A surface crowded with arginines and lysines offers a binder many salt bridges, but these long, flexible side chains are already well solvated, so charge pairing usually needs close packing alongside it. This site, on a DUF4258 domain-containing protein from Calditrichota, spread such residues over helices and loops, mixed with aspartates and a few nonpolar side chains. The binder was an antibody Fv, numbered sequentially along each chain. All structures and binding effects described here were computed, and none was measured in a laboratory.

Target sequence: MTHTTLSRHAQQRTGDRGISRVMIDAALAFGQKQRSDGSLYYIMTRRAVRDMLRVFQPDNPDRYRGLVVVCSPDKRTVITCFKNDNWTRKIRHKR

Starting design: VH: QVQLKESGPGLVAPSQSLSITCTVSGFSLSDVHINWVRQPPGKGLEWLGMIWSDGDTSYNSALKSRLSISKDNSKSQVFLKMNSLHTDDTARYYCARSYSGPFKYWGQGTTLTVSS VL: DIQMTQSPASLSASVGETVTITCRASGNIDEELAWYQQKQGKSPQLLVYYADILLDGVPSRFSGSGSGTQYSLKINSLQPEDFGSYYCQHFSDDTTTFGGGTKLEIK

In silico complex, binder last:
Amino acid sequence: MTHTTLSRHAQQRTGDRGISRVMIDAALAFGQKQRSDGSLYYIMTRRAVRDMLRVFQPDNPDRYRGLVVVCSPDKRTVITCFKNDNWTRKIRHKR
Amino acid sequence: QVQLKESGPGLVAPSQSLSITCTVSGFSLSDVHINWVRQPPGKGLEWLGMIWSDGDTSYNSALKSRLSISKDNSKSQVFLKMNSLHTDDTARYYCARSYSGPFKYWGQGTTLTVSS
Amino acid sequence: DIQMTQSPASLSASVGETVTITCRASGNIDEELAWYQQKQGKSPQLLVYYADILLDGVPSRFSGSGSGTQYSLKINSLQPEDFGSYYCQHFSDDTTTFGGGTKLEIK
């Protein structure tokens, strides 16, 4: 059982950005883990979404792609989360 | 609970315009993309285009000059308009929900016949 | 524009047989491929995500495979409810392309 709490900033992101707790939990479980500047990053790459789909099929799974969750080093606190949507905007612009 | 339903005129003469409505329920049109797909009798599926959650559109390049997709989020309706109809446009027309992947939820489809 | 070539166009088989349907993409689609089943008079139904991931509720006798430009749907031990049409789909962020379809008929 994971007891990861959300910081105040991360709580605002879930409300403002349409990022649910289920999406955050999916990133913590399936995201590509990366360390940077004393924090843990969990990145929902296309491969991570595909790995998720093998065991968990939410209603709109492709919406998970591009989610980044940043945790404290001990994984107890989600510091922030955001969605990297640059690829979507670049594709639309190029059309 | 997720539902999509197409409605349209059924029979239209050549050279006229088609307007088909997809009415959705169980979700908000601002959260997903809606695709249009057609299927001529006895033939395969052809993607026509989509409207993004934010209202931007993408079209099948072969049909782009004749197609227009729009929506009214408050009415939960998506509209397909196709101009300059030919008999080859006779098909069953579907709307389907996506975000950036395959289509799990489809409407039942509505048949358009283009005949004089 | 990616084109999808699906084969065979039609196939006759008996209950209990194993069949394979194939799709070839005109370029690498990196497993962004889905499979659909369509029974006569009904809407298509999604079977497979990302080339090889079965949608929840799809019988395990269905399996998808492939990579790059070559993909297959295999149906082991055909059941009466499996007859109908099958389509592959390359999906992308802003466009999609269907294969030409395979009609699977009972023999």

In the starting model, light CDR-L1 and CDR-L2 lay against the target stretch from R46 to Q57. Heavy CDR-H3 met target D59, D62 and R63, while heavy CDR-H2 and light CDR-L3 reached the target's C-terminal region. Each mutant was made from, and compared with, the best design so far.

## Heavy Y99K

Heavy Y99K, in CDR-H3, ranked far worse and was dropped. The tyrosine had packed against target D62 and R63, whereas the lysine mutant could not be placed reliably on the target. Losing the ring and bringing a positive charge near R63 may both have hurt, despite the neighboring aspartate.

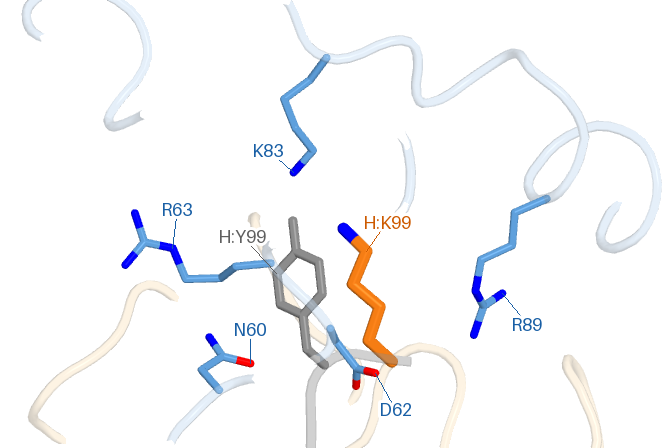
Heavy Y99K near target N60, D62 and R63, with the old side chain gray, the new one orange and target residues blue. The close-ups each come from a single predicted structure, whose polar contacts are dashed; the text counts only contacts that most of the models share.

## Heavy W52E

The CDR-H2 edit heavy W52E was predicted to be tolerated, without a gain, and was not kept. Tryptophan had rested on target T88 and R92, while glutamate formed a salt bridge with target R89. Heavy D54 switched from target R92 to K90, and light D94 lost its bridge to target R95. This basic region seemed to offer interchangeable partners.

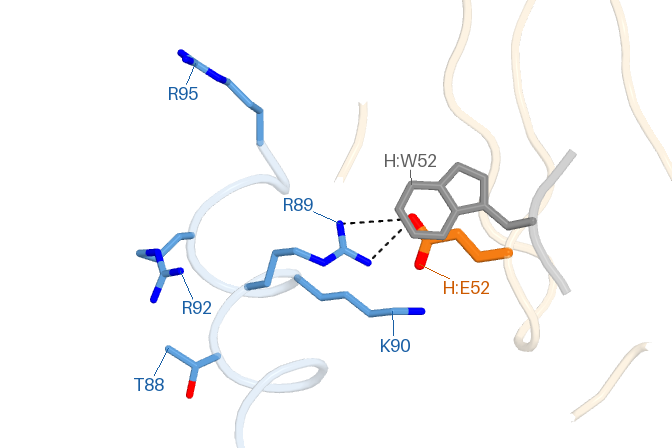
Heavy W52E with target T88, R89, K90, R92 and R95.

## Heavy Y105S and light L54I

Combining heavy Y105S with light L54I left predicted affinity about the same, and neither was retained. In CDR-H3, serine gave up the tyrosine's hydrogen bond to target D59, which was apparently dispensable. In CDR-L2, light position 54 bonded to target Q57 through its backbone, and isoleucine did this as leucine had.

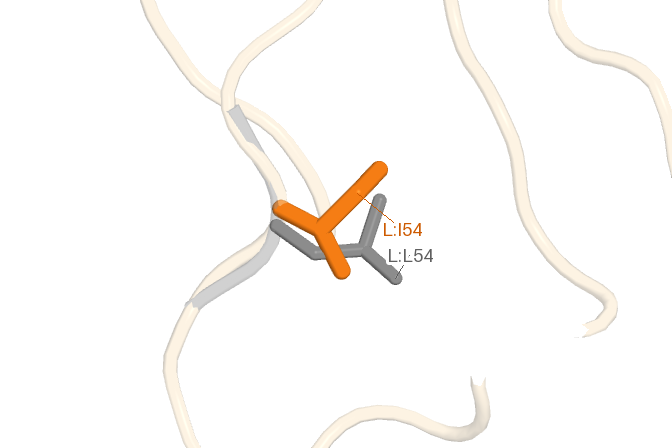
Light L54I, with no target residue close enough to draw.

## Light I53R

With light I53R in CDR-L2, the predicted effect was strongly negative, and the edit was discarded. Isoleucine had packed against target R50, L53 and R54, where a leucine and the aliphatic stems of arginines offered a nonpolar patch. No dependable binding mode emerged for the mutant, plausibly because it put a positive charge between those arginines.

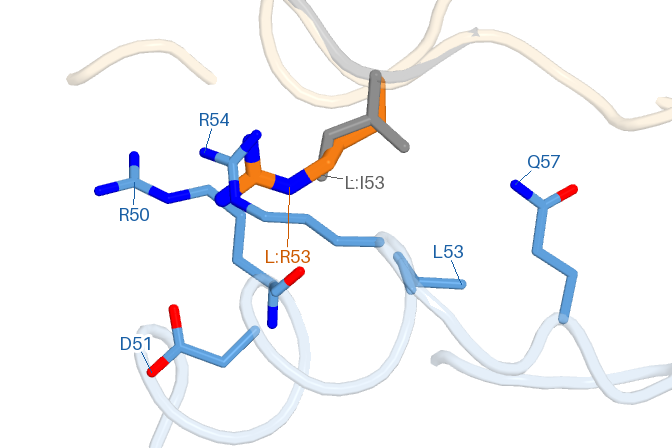
Light I53R laid onto the earlier design's pose, beside target R50, L53 and R54.

## Heavy W52Y and heavy D56S

Heavy W52Y and heavy D56S, both in CDR-H2, together ranked level with the starting design, which stayed in place. Tyrosine only grazed target R89, in place of tryptophan's packing on T88 and R92. The aspartate had scarcely reached target R92, while serine packed against and hydrogen-bonded to target H93. Light Y50 also lost contact with target R46, and the exchanges appeared to balance out.

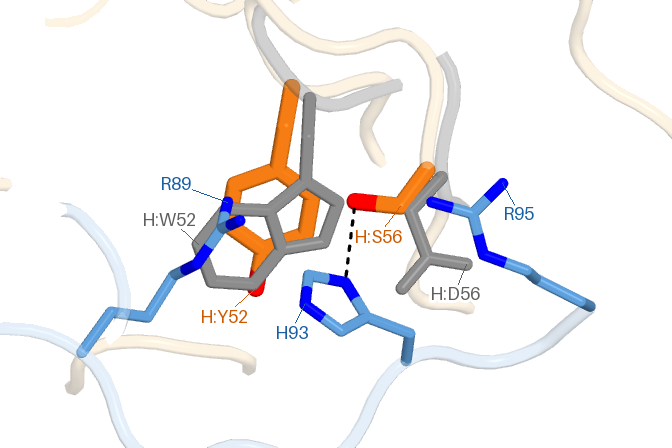
Heavy W52Y and D56S near target R89, H93 and R95, with the old binder laid onto the new pose.

## Heavy S98G and light T96S

The mutant carrying heavy S98G and light T96S outperformed the starting design in silico and became the best design so far. Neither of these CDR3 positions had held a steady target contact, and afterwards the glycine merely brushed target D62.

The larger changes lay elsewhere. Heavy Y99 now packed on target P61 and hydrogen-bonded to the backbone of P58, and the heavy D31 backbone bonded to target N60. Light Y50 and I53 gave up some packing on the target helix. Smaller side chains may have let the loops settle differently, but neither edit could be credited alone.

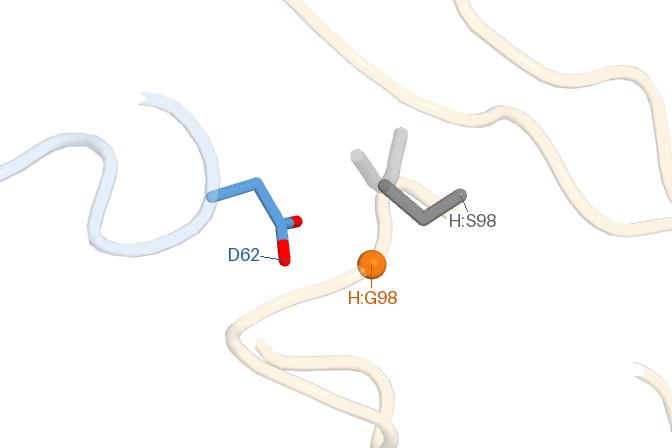
Heavy S98G beside target D62.

## Heavy R97S and light L54W

Heavy R97S with light L54W was predicted to be severely damaging, and the pair was rejected. The CDR-H3 arginine had hydrogen-bonded to the backbone of target D59, and the leucine's backbone to target Q57. The mutant gave no trustworthy complex. Serine lacks the reach and charge that suit an acidic loop, but the bulky tryptophan could also have been responsible.

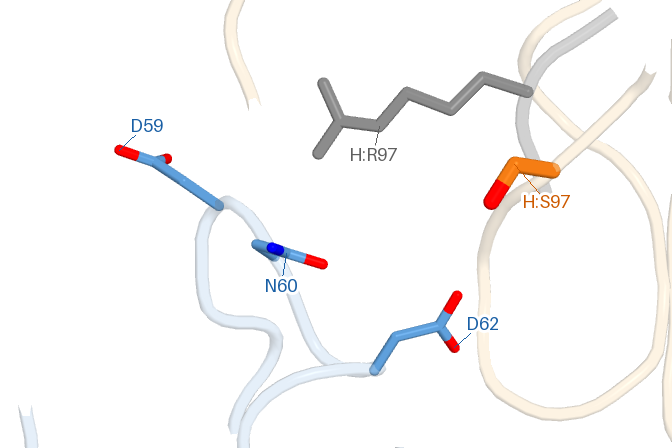
Heavy R97S near target D59, N60 and D62.

## Light Y50Q and light F91I

Predicted affinity was lower with light Y50Q and light F91I, so both were left behind. In CDR-L2, glutamine still packed on target R50 and added a hydrogen bond to it. In CDR-L3, isoleucine lost the phenylalanine's faint contact with target R46, and light D93 lost its salt bridge to target R65. Aromatic faces can lie along arginines, and new hydrogen bonds may have been a poor substitute for one or both rings.

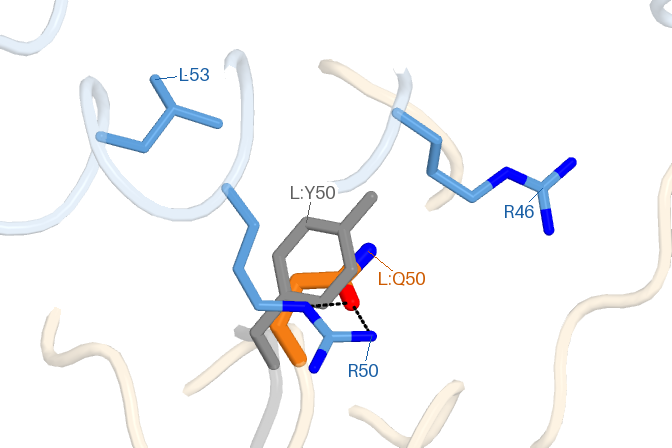
Light Y50Q with target R46, R50 and L53.

## Heavy Y99L and light D93E

Heavy Y99L paired with light D93E underperformed in silico and was not adopted. Leucine barely reached target D62, losing the tyrosine's hydrogen bond to the target P58 backbone and its packing on P61. Heavy S100 also came away from that proline. In CDR-L3, glutamate kept the aspartate's salt bridge to target R65 but only packed on R46, which the aspartate had also bridged. A need for tyrosine would fit both this result and heavy Y99K, although the light edit may have contributed.

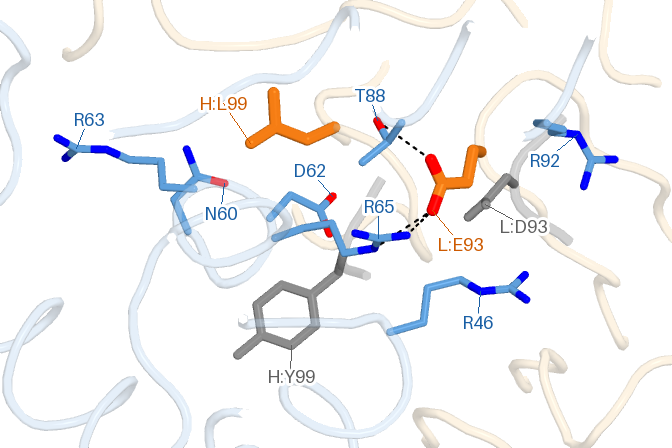
Light D93E and heavy Y99L among target R46, D62, R63 and R65.

## Heavy W52D and light L55A

Heavy W52D and light L55A had a negative predicted effect together and were set aside. Aspartate packed on target R92, as tryptophan had, and added a salt bridge. Light position 55, in CDR-L2, stayed at the fringe of target Q57. Despite some new contacts, heavy D31 lost its bridge to target R63, heavy Y99 its bond to target P58, and heavy S100 its packing on target P61. Those losses may explain the decline better than acidity at heavy 52, where glutamate had been tolerated.

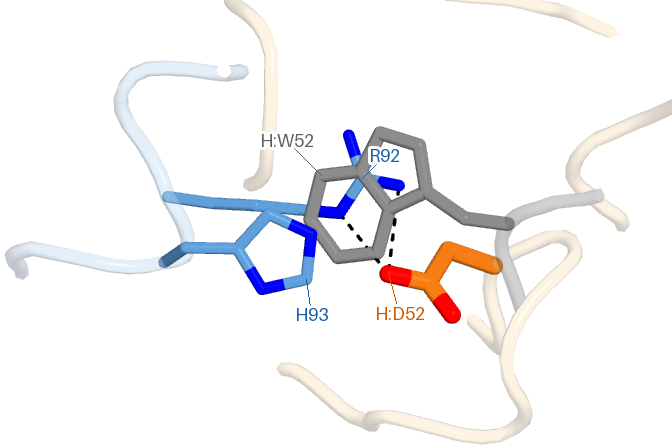
Heavy W52D next to target R92 and H93.

## Heavy F103L

On its own, heavy F103L ranked better and was carried forward as the best design so far. Neither side chain at this CDR-H3 position made lasting contact with the target. Light E32 gained packing on target R46, light D94 packed on target R92, and light Y49 hydrogen-bonded to target Q57, while heavy D54 lost its bridge to target R92. The base of CDR-H3 usually lies between the variable domains, so the smaller leucine may have adjusted how the light chain was presented.

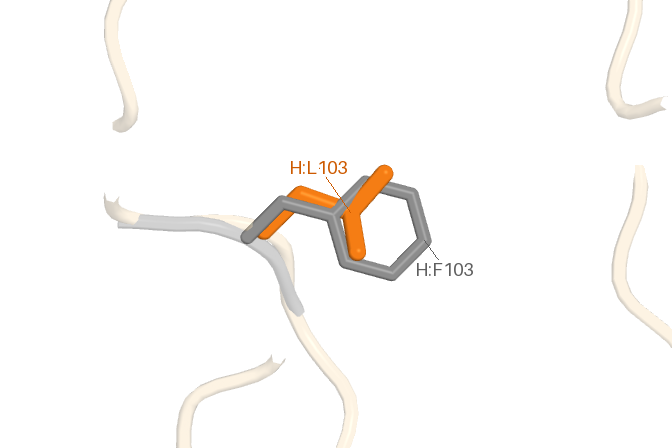
Heavy F103L, with no target residue near enough to show.

## Heavy P102A

The adjacent edit heavy P102A was predicted to be advantageous and joined the best design so far. Alanine, like proline, had no stable target contact. Light E32 gained a salt bridge to target K94, and heavy H33 stopped packing on target D62. Releasing proline's backbone constraint may have eased the loop's fit, though the contacts did not establish a cause.

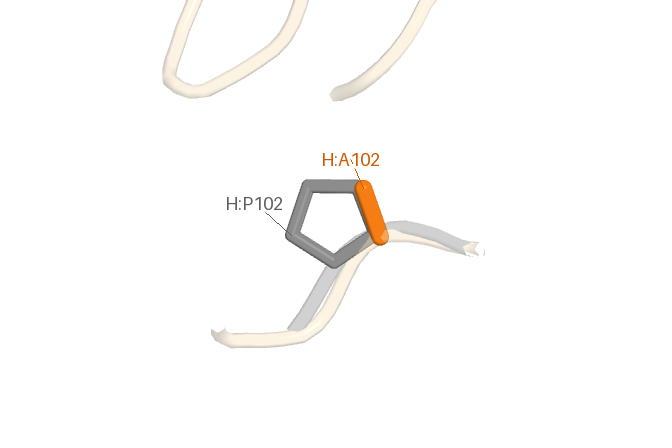
Heavy P102A, with no target residue within drawing range.

## Heavy G98S

Restoring the original serine through heavy G98S made little difference to predicted affinity, and glycine stayed. Both residues only skimmed target D62. Glycine was therefore not essential in this background, which left the source of the earlier gain with heavy S98G and light T96S unresolved.

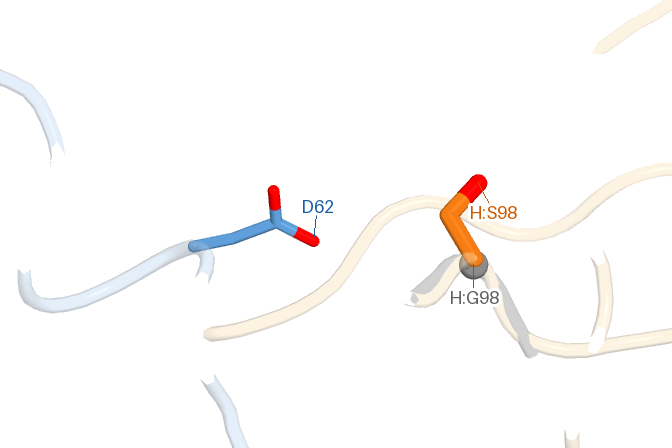
Heavy G98S beside target D62.

## Heavy S100L and light I53L

Heavy S100L with light I53L ranked far worse, and neither was kept. In CDR-H3, leucine preserved the serine's packing on target P61 and backbone bond to D62, and added packing on target V49, D62 and R65. Light L53 touched target L53 and R54, as isoleucine had. However, heavy D31 lost its bridge to target R63, light Y50 left target L53, and light D94 left target R92. The larger residue at heavy 100 may have wedged the partners apart, but the altered branching at light 53 could not be excluded.

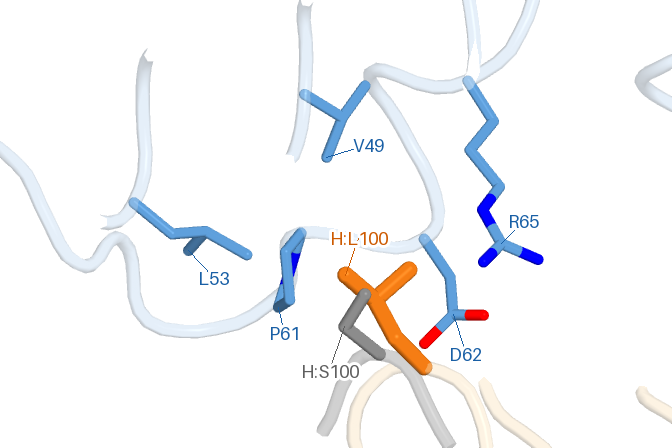
Heavy S100L among target V49, L53, P61, D62 and R65.

## Heavy Y105V

The predicted effect of heavy Y105V was neutral, and tyrosine was retained. Valine lost the hydrogen bond to target D59, while light D94 picked up contacts with target H93. As with serine at this position, the bond seemed to count for little.

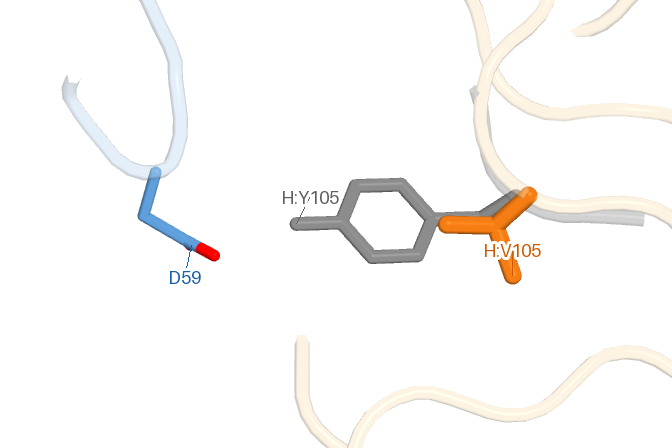
Heavy Y105V near target D59.

## Light L54H

Light L54H performed about as well in silico as the best design so far and did not replace it. Histidine maintained the backbone hydrogen bond to target Q57, consistent with a contact largely indifferent to the side chain. Elsewhere, heavy D56 gained a bridge to target R89 and light D94 lost its packing on target R92.

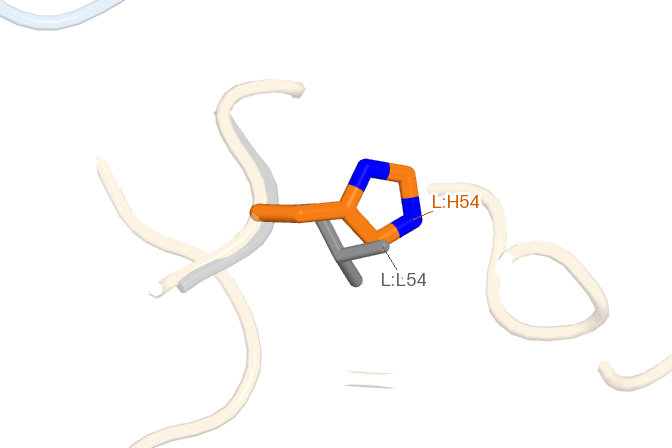
Light L54H, with no target residue close enough to appear.

## What the predictions favor

The best design overall carried heavy S98G, P102A and F103L with light T96S. It ranked far better than the start, with moderate confidence in its predicted interface.

Final design: VH: QVQLKESGPGLVAPSQSLSITCTVSGFSLSDVHINWVRQPPGKGLEWLGMIWSDGDTSYNSALKSRLSISKDNSKSQVFLKMNSLHTDDTARYYCARGYSGALKYWGQGTTLTVSS VL: DIQMTQSPASLSASVGETVTITCRASGNIDEELAWYQQKQGKSPQLLVYYADILLDGVPSRFSGSGSGTQYSLKINSLQPEDFGSYYCQHFSDDTSTFGGGTKLEIK

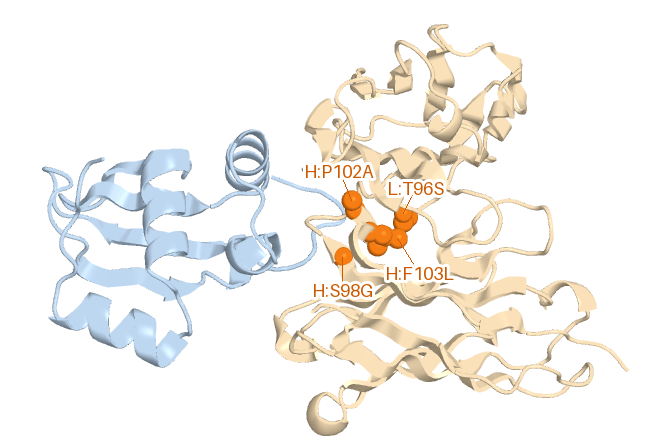
The final complex, with the target pale blue, the binder pale orange and side chains that differ from the start as orange spheres.

The predictions favor a heavy CDR-H3 fitted closely to target P58 through D62, with tyrosine at heavy 99 and, on the evidence of paired edits, arginine at heavy 97 and a small residue at heavy 100. Gains came from smaller side chains with little or no target contact, most clearly alanine at heavy 102 and leucine at heavy 103.

Against target R50, L53 and R54, the models favor isoleucine at light 53 and probably an aromatic at light 50. Acidic residues flanked this patch, with light E31 pairing with target R50, light E32 with R46 and K94, and light D52 with R54. Heavy D31 similarly paired with target R63, although none of these acids was edited. Heavy 52, heavy 105 and light 54 accepted some variation without a predicted benefit.

The predictions argue against positive charge at heavy 99 or light 53, and against adding bulk or salt bridges at the expense of existing contacts around target P58, P61 and R63.